The binder covers a largely helical surface of its target, a bacterial HTH hxlR-type domain-containing protein. Nonpolar and charged side chains share this surface, and the site extends onto neighbouring loops.

Target sequence: MSKPTSKNWNGCAFRYAATVLGDAWMLLILRDLMFRKARHFGDFVAAGEGISTNILTDRLARLEAEGVIHRAPDPDNRVRVIYSLTEKGRALAPVLLAMIDWSASWDPATEVPQDFIAGYRDQPELFGRALVRSLQGTQRQPD

The starting design is a 64-residue minibinder with three helices: MSKKLKKLFKKLYKKLKKYKKKGDDDSEEEQEKVVQAFFIVYDYYTQGNLDEDKFEKEVEKILQ

Predicted starting complex, target first:
């Protein structure tokens, strides 16, 4: 049985990245946080990938344990929590943008608007910075 | 992808190229706003956007 862990592995950059990006559900949660404005548990369930609540709970906990996301009480609805990317999590934005580009380049069935990807390819660092700033600006924090 | 959505993506790309050509500090701030609009339109696109007029107005508001 595979046992993905949050422990650092032997200093290999790819092994570490795989603890976050190598699980399909954790990657899709990151997509939802970055590109779909997901922030509540129900938003991830509703994303249409068919994730079970048990799996979603486990994957969110793994992302939190790795310091990629954090959760806080929703200031507008105290019975809910808000999941958001940490600074470490937001730093993955350029990586996920590069994944979009790679998929659009190699898979003819990948649906990415041509003007969006052309804009990204012209100025990838600008897109990375703007995405990070957008993610910082959408989080509501308790005072 | 709808005709209106294609036009909106194209409009954003043209604005981005325009500000890239200018290359000054003021254009850099405007470029960031255009890219933020790109992400909003992409969000609606990935969710199977059903209200193209509403989000087109939302994008125009950001670009003011």
């Amino acid at each position: 049985m595979s046992k993905p862990t949050s422990k650092n592995w032997n200093g290999c950059a790819f092994r570490y990245a795989a603890t976050v990006l190598g699980d399909a559900w954790m990657l899709l949660i990151l997509r939802d946080l970055m590109f779909r404005k997901a922030r509540h548990f129900g938003d991830f369930v509703a994303a249409g990938e068919g994730i079970s609540t048990n799996i979603l709970t486990d994957r969110l906990a793994r992302l939190e344990a790795e310091g990629v996301i954090h959760r806080a009480p929703d200031p507008d609805n105290r019975v809910r929590v808000i999941y958001s990317l940490t600074e470490k999590g937001r730093a993955l934005a350029p990586v996920l943008l590069a994944m979009i580009d790679w998929s659009a380049s190699w898979d003819p069935a990948t649906e990415v608007p041509q003007d969006f990807i052309a804009g990204y390819r012209d100025q990838p660092e600008l897109f990375g910075r703007a995405l990070v700033r957008s993610l910082q600006g959408t989080q509501r924090q308790p005072d | 992808m709808s005709k209106k959505l294609k036009k909106l993506f194209k409009k954003l790309y043209k604005k981005l190229k325009k500000y890239k050509k200018k290359g000054d500090d003021d254009s850099e701030e405007e470029q960031e706003k255009v890219v933020q609009a790109f992400f909003i339109v992409y969000d609606y696109y990935t969710q199977g956007n059903l209200d193209e007029d509403k989000f087109e107005k939302e994008v125009e508001k950001i670009l003011q």

All structures and binding effects here are computed, and only experiments could confirm them. Each candidate is compared with the parent sequence, meaning the best design up to that point. Changes always refer to the binder, and when several are made together, the outcome belongs to the set.

## Candidate 1

What does E32L+F39Y+Y42E, all in helix 2, do to the starting design?

Result: The candidate ranks lower and is dropped. It cannot be placed reliably on the target, so its contacts are unknown. In the parent sequence, E32 forms a salt bridge with target R133, while F39 and Y42 cover a nonpolar patch that includes target F35, F116 and F127. Adding a hydroxyl and a charge there is plausibly costly, as is giving up the bridge.

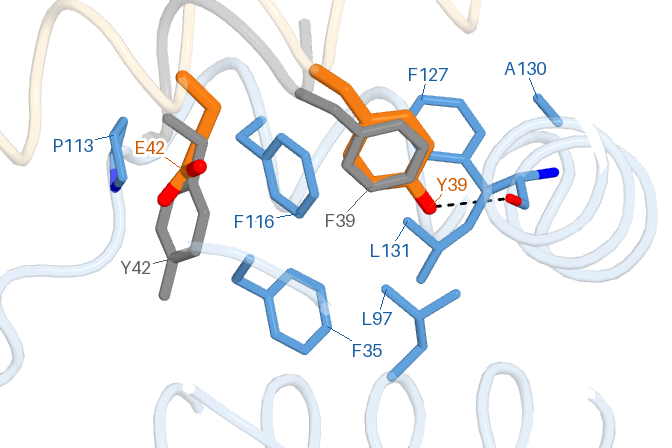
F39Y+Y42E near target F35, F116 and F127, with old side chains gray, new ones orange and target residues blue. These views use one predicted model apiece and draw its polar contacts as dashes; some don't hold up in repeat predictions, and the text doesn't count them.

## Candidate 2

How does the design respond to K10R+D43S, in helices 1 and 2?

Result: Predicted binding is greatly improved, and both changes are carried forward. K10 has a backbone hydrogen bond with target D115, whereas R10 lies against that aspartate and forms a salt bridge. D43 rests on target F35 and R36; S43 instead hydrogen-bonds to the F35 backbone and touches target K37. Arginine's broad charged tip suits a carboxylate, and a small, neutral serine may fit beside an aromatic ring more easily than an acid does.

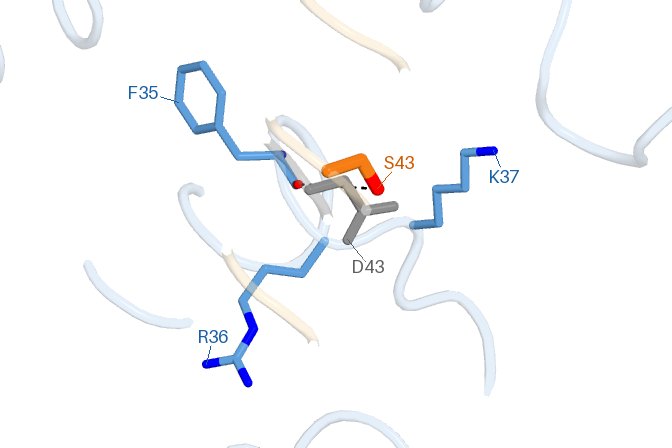
D43S beside target F35, R36 and K37.

## Candidate 3

What follows from V35A+K54E, in helices 2 and 3?

Result: Predicted binding is essentially unchanged, so the parent sequence stays. Binder A35 keeps valine's contacts with target L126 and F127 but loses A130, which binder Q36 now touches. Position 54 has no lasting target contact with either charge. A smaller nonpolar residue seems tolerable at binder position 35.

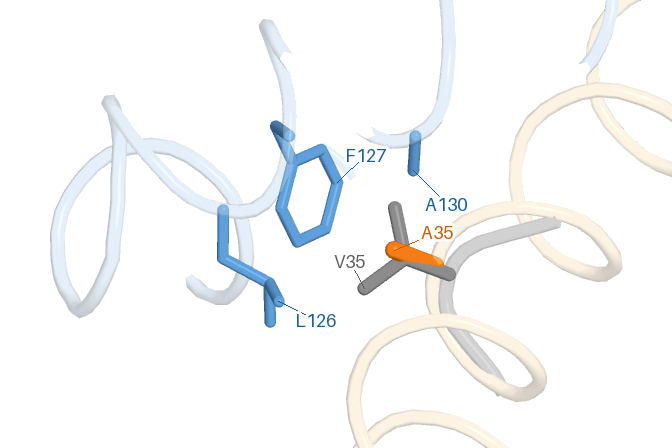
V35A with target L126, F127 and A130.

## Candidate 4

Where does F9I+E32A+F38Y, spanning helices 1 and 2, rank?

Result: It ranks far lower and is set aside. F9 lies against target P113 and F116, while I9 trades F116 for D115. A32 cannot form the salt bridge with target R133. Y38 keeps the old ring's contacts and adds a hydrogen bond to the target D115 backbone, which apparently cannot offset the other losses.

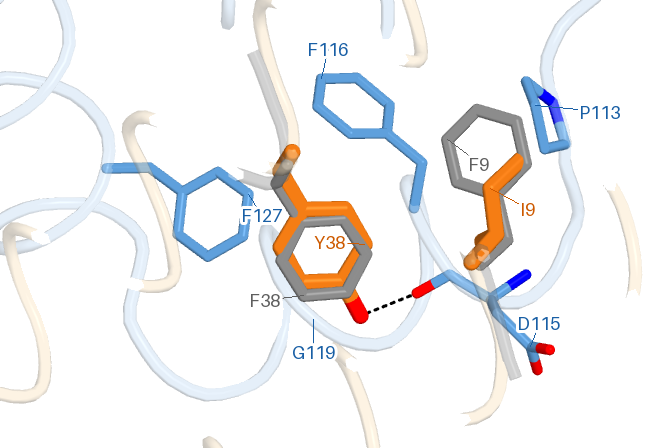
F38Y and F9I around target P113, D115, F116 and F127.

## Candidate 5

What happens when helix 2 takes Q31M+E32D+F39L?

Result: The candidate ranks higher and becomes the parent sequence. M31 replaces glutamine's hydrogen bond to target Q123 with close packing and stays against target L126. The shorter D32 leaves L126 but keeps the salt bridge with target R133. L39 still meets target F116, A130 and L131, though it gives up phenylalanine's contacts with L97 and F127. Helix 1 also adjusts, with K17 and K20 engaging target D122 as Y13 loses its hydrogen bond there. The set may let the helices settle more comfortably.

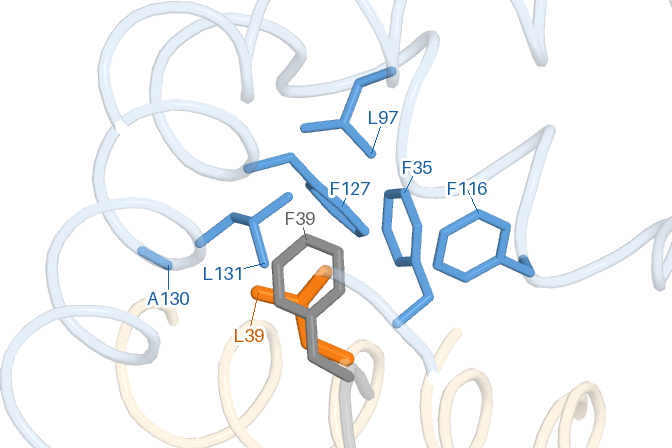
F39L among target L97, F116, F127, A130 and L131.

## Candidate 6

How does M1V+Y13S+T46Q fare, at the N-terminus and in helices 1 and 2?

Result: Predicted binding is sharply reduced, and the changes are discarded. V1 loses methionine's contact with target P113. Y13 spreads over target D115, A118 and G119, but S13 only grazes D115. Q46 keeps a backbone hydrogen bond with target R36 and rests against target F35 in place of threonine's bond to its backbone. The salt bridges from binder R10 and K17 also disappear, suggesting a loosened helix 1.

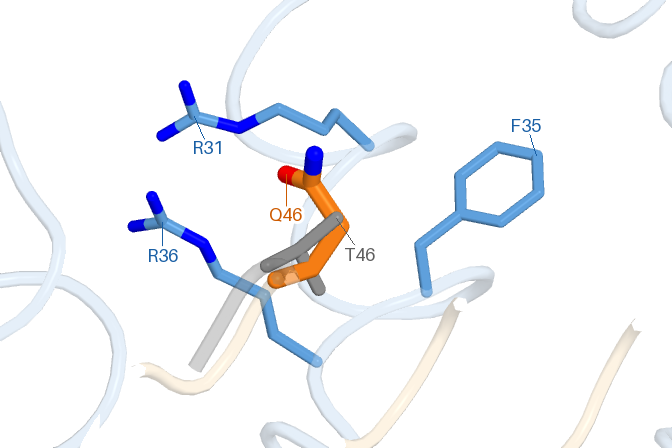
T46Q next to target R31, F35 and R36.

## Candidate 7

What is the effect of two histidines in helix 1, F9H+Y13H?

Result: This pair ranks much lower and is not kept. H9 touches the same target residues as phenylalanine, P113 and F116. H13 gains hydrogen bonds to target D115 and D122 but leaves G119, and binder K20 loses its salt bridge with D122. Smaller, more polar rings probably cover this surface less well, even with added hydrogen bonds.

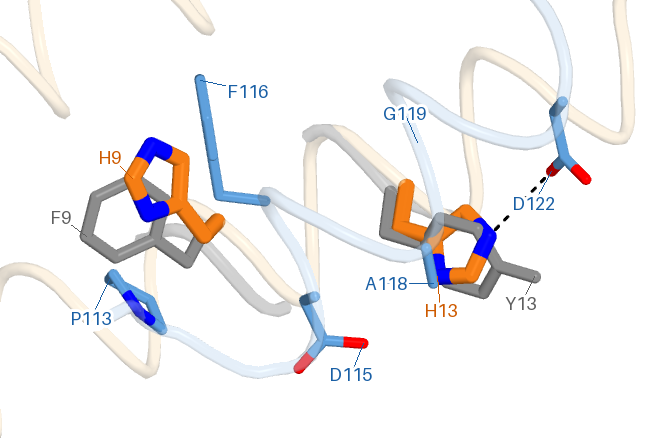
Y13H and F9H along target P113, D115, F116, A118 and D122.

## Candidate 8

How does K6F+L39F+Y45M, in helices 1 and 2, compare with the parent sequence?

Result: Predicted binding is reduced, leaving the parent sequence in place. Position 6 only brushes target D115, whether lysine or phenylalanine. F39 regains target L97 and F127, while binder K20 loses its salt bridge with target D122. M45 stays against target P113 but lacks the hydroxyl with which tyrosine can bond to the target E111 backbone. Wider contact at position 39 does not by itself ensure a higher rank.

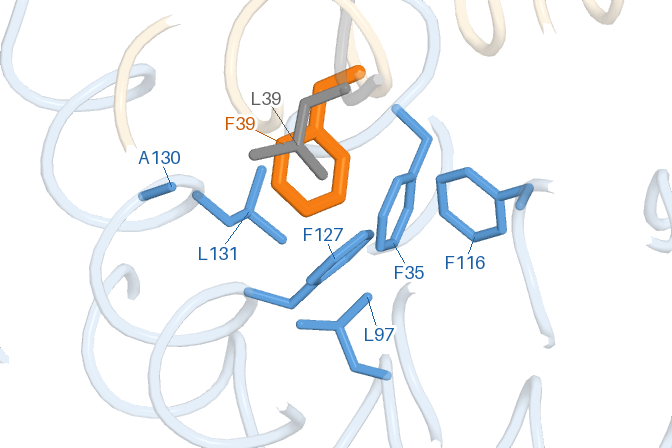
L39F among target L97, F116, F127, A130 and L131.

## Candidate 9

What comes of M1Y+R10N+L39I, at the N-terminus and in helices 1 and 2?

Result: The candidate ranks lower and goes no further. Y1 touches target P113 as methionine does. Short, neutral N10 loses the salt bridge and scarcely reaches target D115. I39 retains target A130 and L131 but not F116, perhaps because isoleucine branches nearer the backbone than leucine. Either loss could contribute.

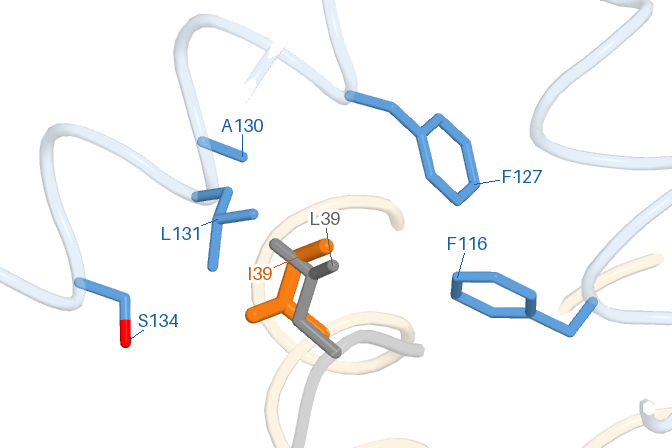
L39I near target F116, A130 and L131.

## Candidate 10

What does K17I+F38A+T46M do across helices 1 and 2?

Result: Predicted binding is improved, and this set enters the parent sequence. I17 gives up lysine's salt bridge with target D122. F38 touches target D115, F116, G119 and F127, whereas A38 keeps only F127, which binder L39 now reaches too. M46 loses threonine's bond to the target F35 backbone, keeps the backbone bond with R36, and lies along target R31, F35 and R36. Methionine suits an aromatic ring and the hydrocarbon stems of arginines, and removing the ring at position 38 may ease crowding.

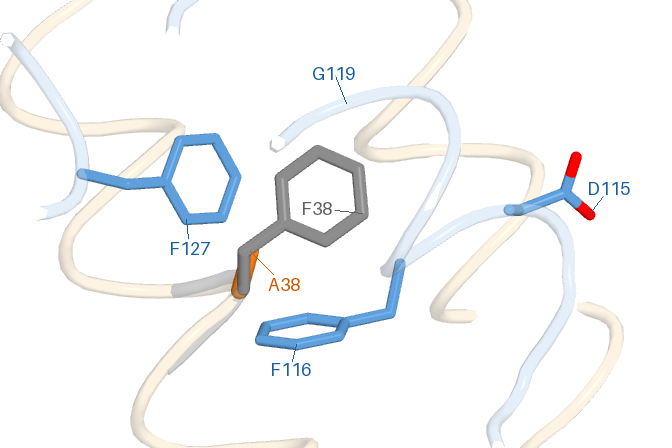
F38A facing target D115, F116, G119 and F127.

## Candidate 11

Where does F9L+L16F+D32S, in helices 1 and 2, leave the design?

Result: Predicted binding is strongly reduced, so the parent sequence stands. L9 still meets target P113 and F116. The bulkier F16 keeps target Q123 but moves from G119 to D122. Neutral S32 loses the salt bridge with target R133. Binder A38 and L39 also lose target F127, which suggests a poorer fit at the centre of the interface.

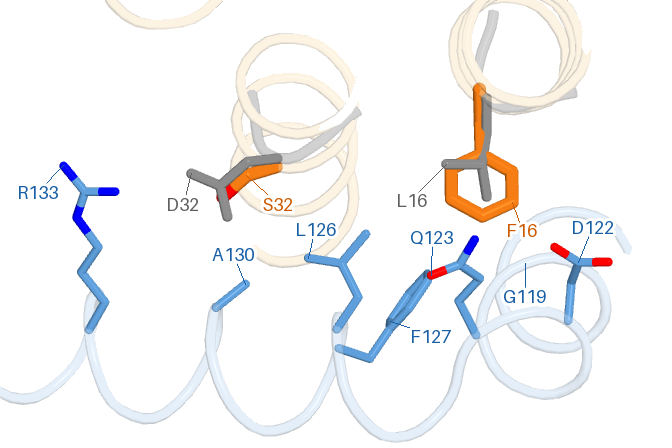
L16F and D32S with target G119, D122, Q123 and R133.

## Candidate 12

What happens with the charge reversals K22E+D25K, in helices 1 and 2?

Result: The candidate ranks about level with the parent sequence, which is retained. Neither position makes sustained contact with the target before or after, and only binder V35's contact with target A130 is lost. Charges away from the interface appear to matter little here.

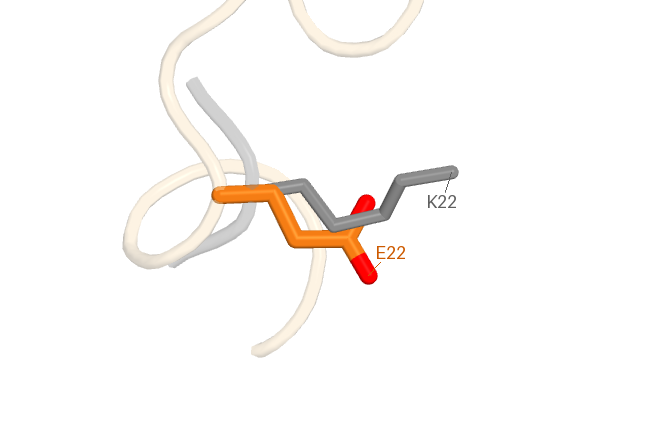
K22E, with no target residue near enough to draw.

## Candidate 13

How does the design take F9I+R10K+Y45L, in helices 1 and 2?

Result: It ranks lower, and none of the changes is kept. I9 retains target P113 and F116 and adds D115. K10 touches D115 without arginine's salt bridge, so positive charge alone may not suffice. L45 keeps target P113 but, like methionine earlier, loses the hydrogen bond to the target E111 backbone.

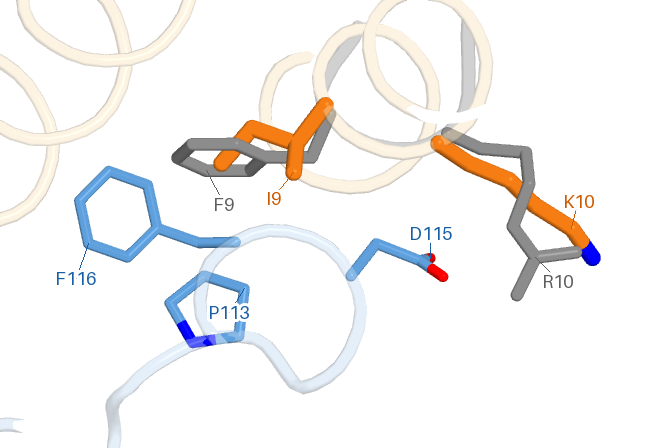
F9I and R10K beside target P113, D115 and F116.

## Candidate 14

What is predicted for F9D+A38V, in helices 1 and 2?

Result: Predicted binding is greatly reduced, and the pair is dropped. D9 hydrogen-bonds to the backbone of target D115 and F116, but it abandons phenylalanine's nonpolar contacts and puts a negative charge close to D115. V38 adds target F116 to alanine's contact with F127, while binder L39 loses F127 and binder L16 loses target G119 and Q123. Charge repulsion and disturbed packing are both plausible causes.

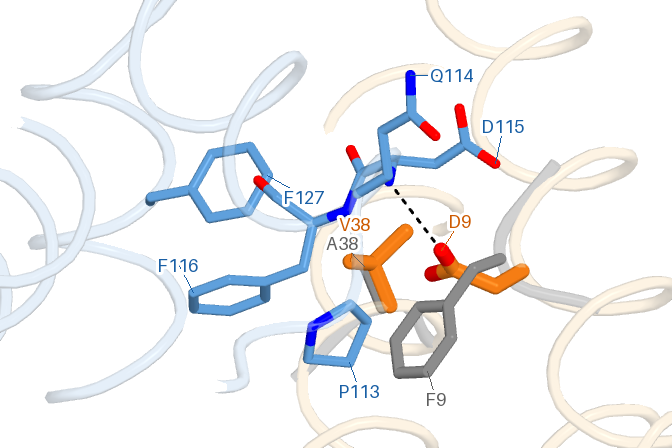
F9D and A38V near target P113, D115, F116 and F127.

## Candidate 15

How does F9R+K20N+D32V, in helices 1 and 2, perform?

Result: The parent sequence stays, as this candidate ranks far lower. Its position on the target is too uncertain for contacts to be read. The changes remove the charges that pair binder K20 with target D122 and binder D32 with target R133, and they replace the ring against target P113 and F116 with a charged chain. Any of these could be responsible.

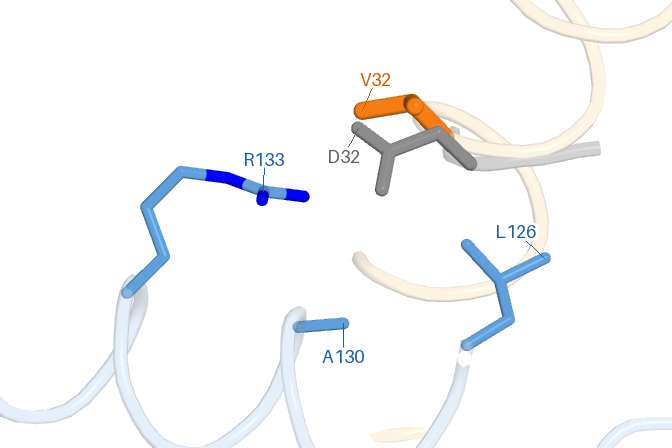
D32V near target L126, A130 and R133, with the candidate laid onto the pose of its parent sequence.

## Candidate 16

What does V35W+Y42F do within helix 2?

Result: Predicted binding is much reduced, and neither change is adopted. Binder W35 keeps valine's contacts and adds target Q123, while binder M31 loses target Q123 and L126, and binder L16 loses Q123. The large ring may displace its neighbours. F42 touches the same target residues as tyrosine, so the contacts leave the hydroxyl's role unexplained.

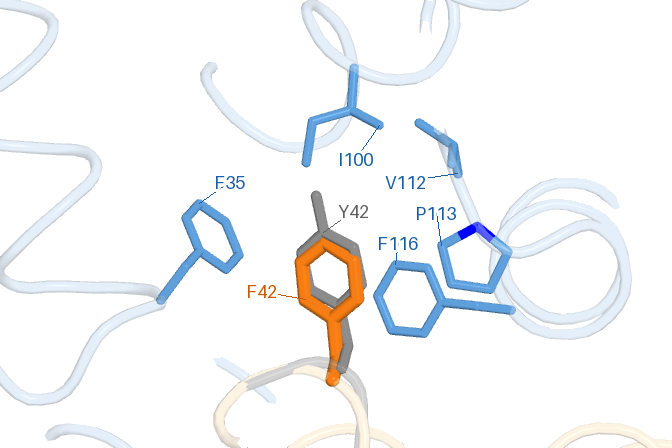
Y42F among target F35, I100, P113 and F116.

## Candidate 17

How does another helix 2 pair, V35K+A38W, turn out?

Result: It ranks far below the parent sequence and is discarded. No dependable binding arrangement emerges. In the parent sequence, binder V35 and A38 both sit against target F127, so a charge and a large ring probably fit poorly in this nonpolar space.

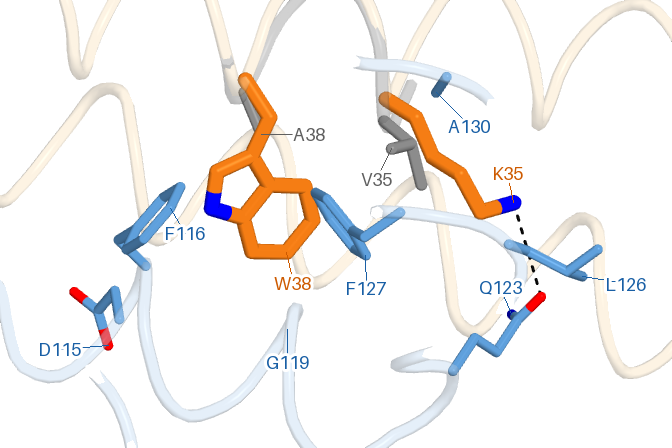
V35K and A38W near target F116, L126, F127 and A130.

## Candidate 18

What is the effect of F55A+K57R in helix 3?

Result: Predicted binding is improved, and both changes are kept. Neither position has a persistent target contact before or after, so the contacts do not explain the gain. An effect on the binder's own fold is possible.

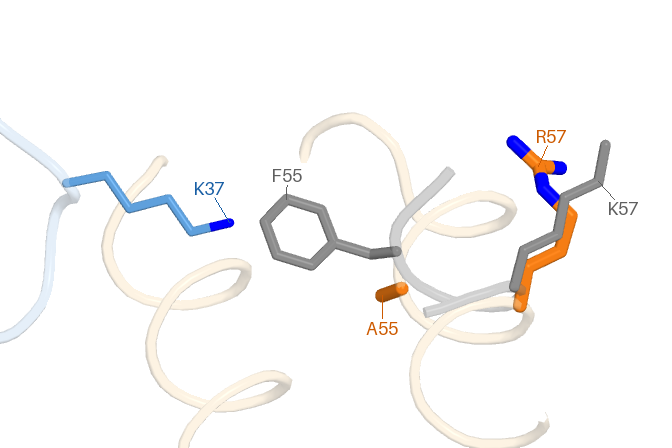
F55A and K57R, with target K37.

## The final design

Candidate 18 is the best overall. It carries K10R+K17I+Q31M+E32D+F38A+F39L+D43S+T46M+F55A+K57R, ranks far higher than the starting design, and has a confidently predicted interface.

Final sequence: MSKKLKKLFRKLYKKLIKYKKKGDDDSEEEMDKVVQAALIVYSYYMQGNLDEDKAEREVEKILQ

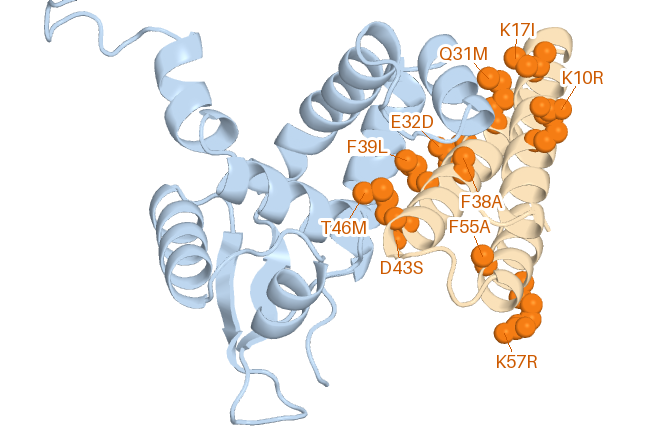
The whole final complex, with the target pale blue, the binder pale orange and side chains that differ from the start as orange spheres.

## What this target wants from a binder

The predictions favor a nonpolar centre bordered by specific polar contacts, although most preferences are inferred from combined changes.

On binder helix 1, they favor phenylalanine at 9 against target P113 and F116; every candidate replacing it ranks lower. Tyrosine at 13 and leucine at 16 cover the stretch around target G119. Arginine at 10 and lysine at 20 pair with target D115 and D122.

On binder helix 2, the favored pattern is small nonpolar residues at 35 and 38 and leucine at 39, all around target F127. Methionine at 31 lies against target Q123 and L126, and an acid at 32 pairs with target R133. Tyrosine at 42 covers target F35, I100, P113 and F116, while tyrosine at 45 bonds to the target E111 backbone. Serine at 43 and methionine at 46 suit the region around target F35 and R36.

The predictions disfavor charges in the nonpolar centre, tryptophan at binder positions 35 or 38, an acid beside target D115, and loss of the salt bridges from binder positions 10 and 32. Extra hydrogen bonds or wider contacts are no guarantee of improved predicted binding when neighbouring residues lose their fit.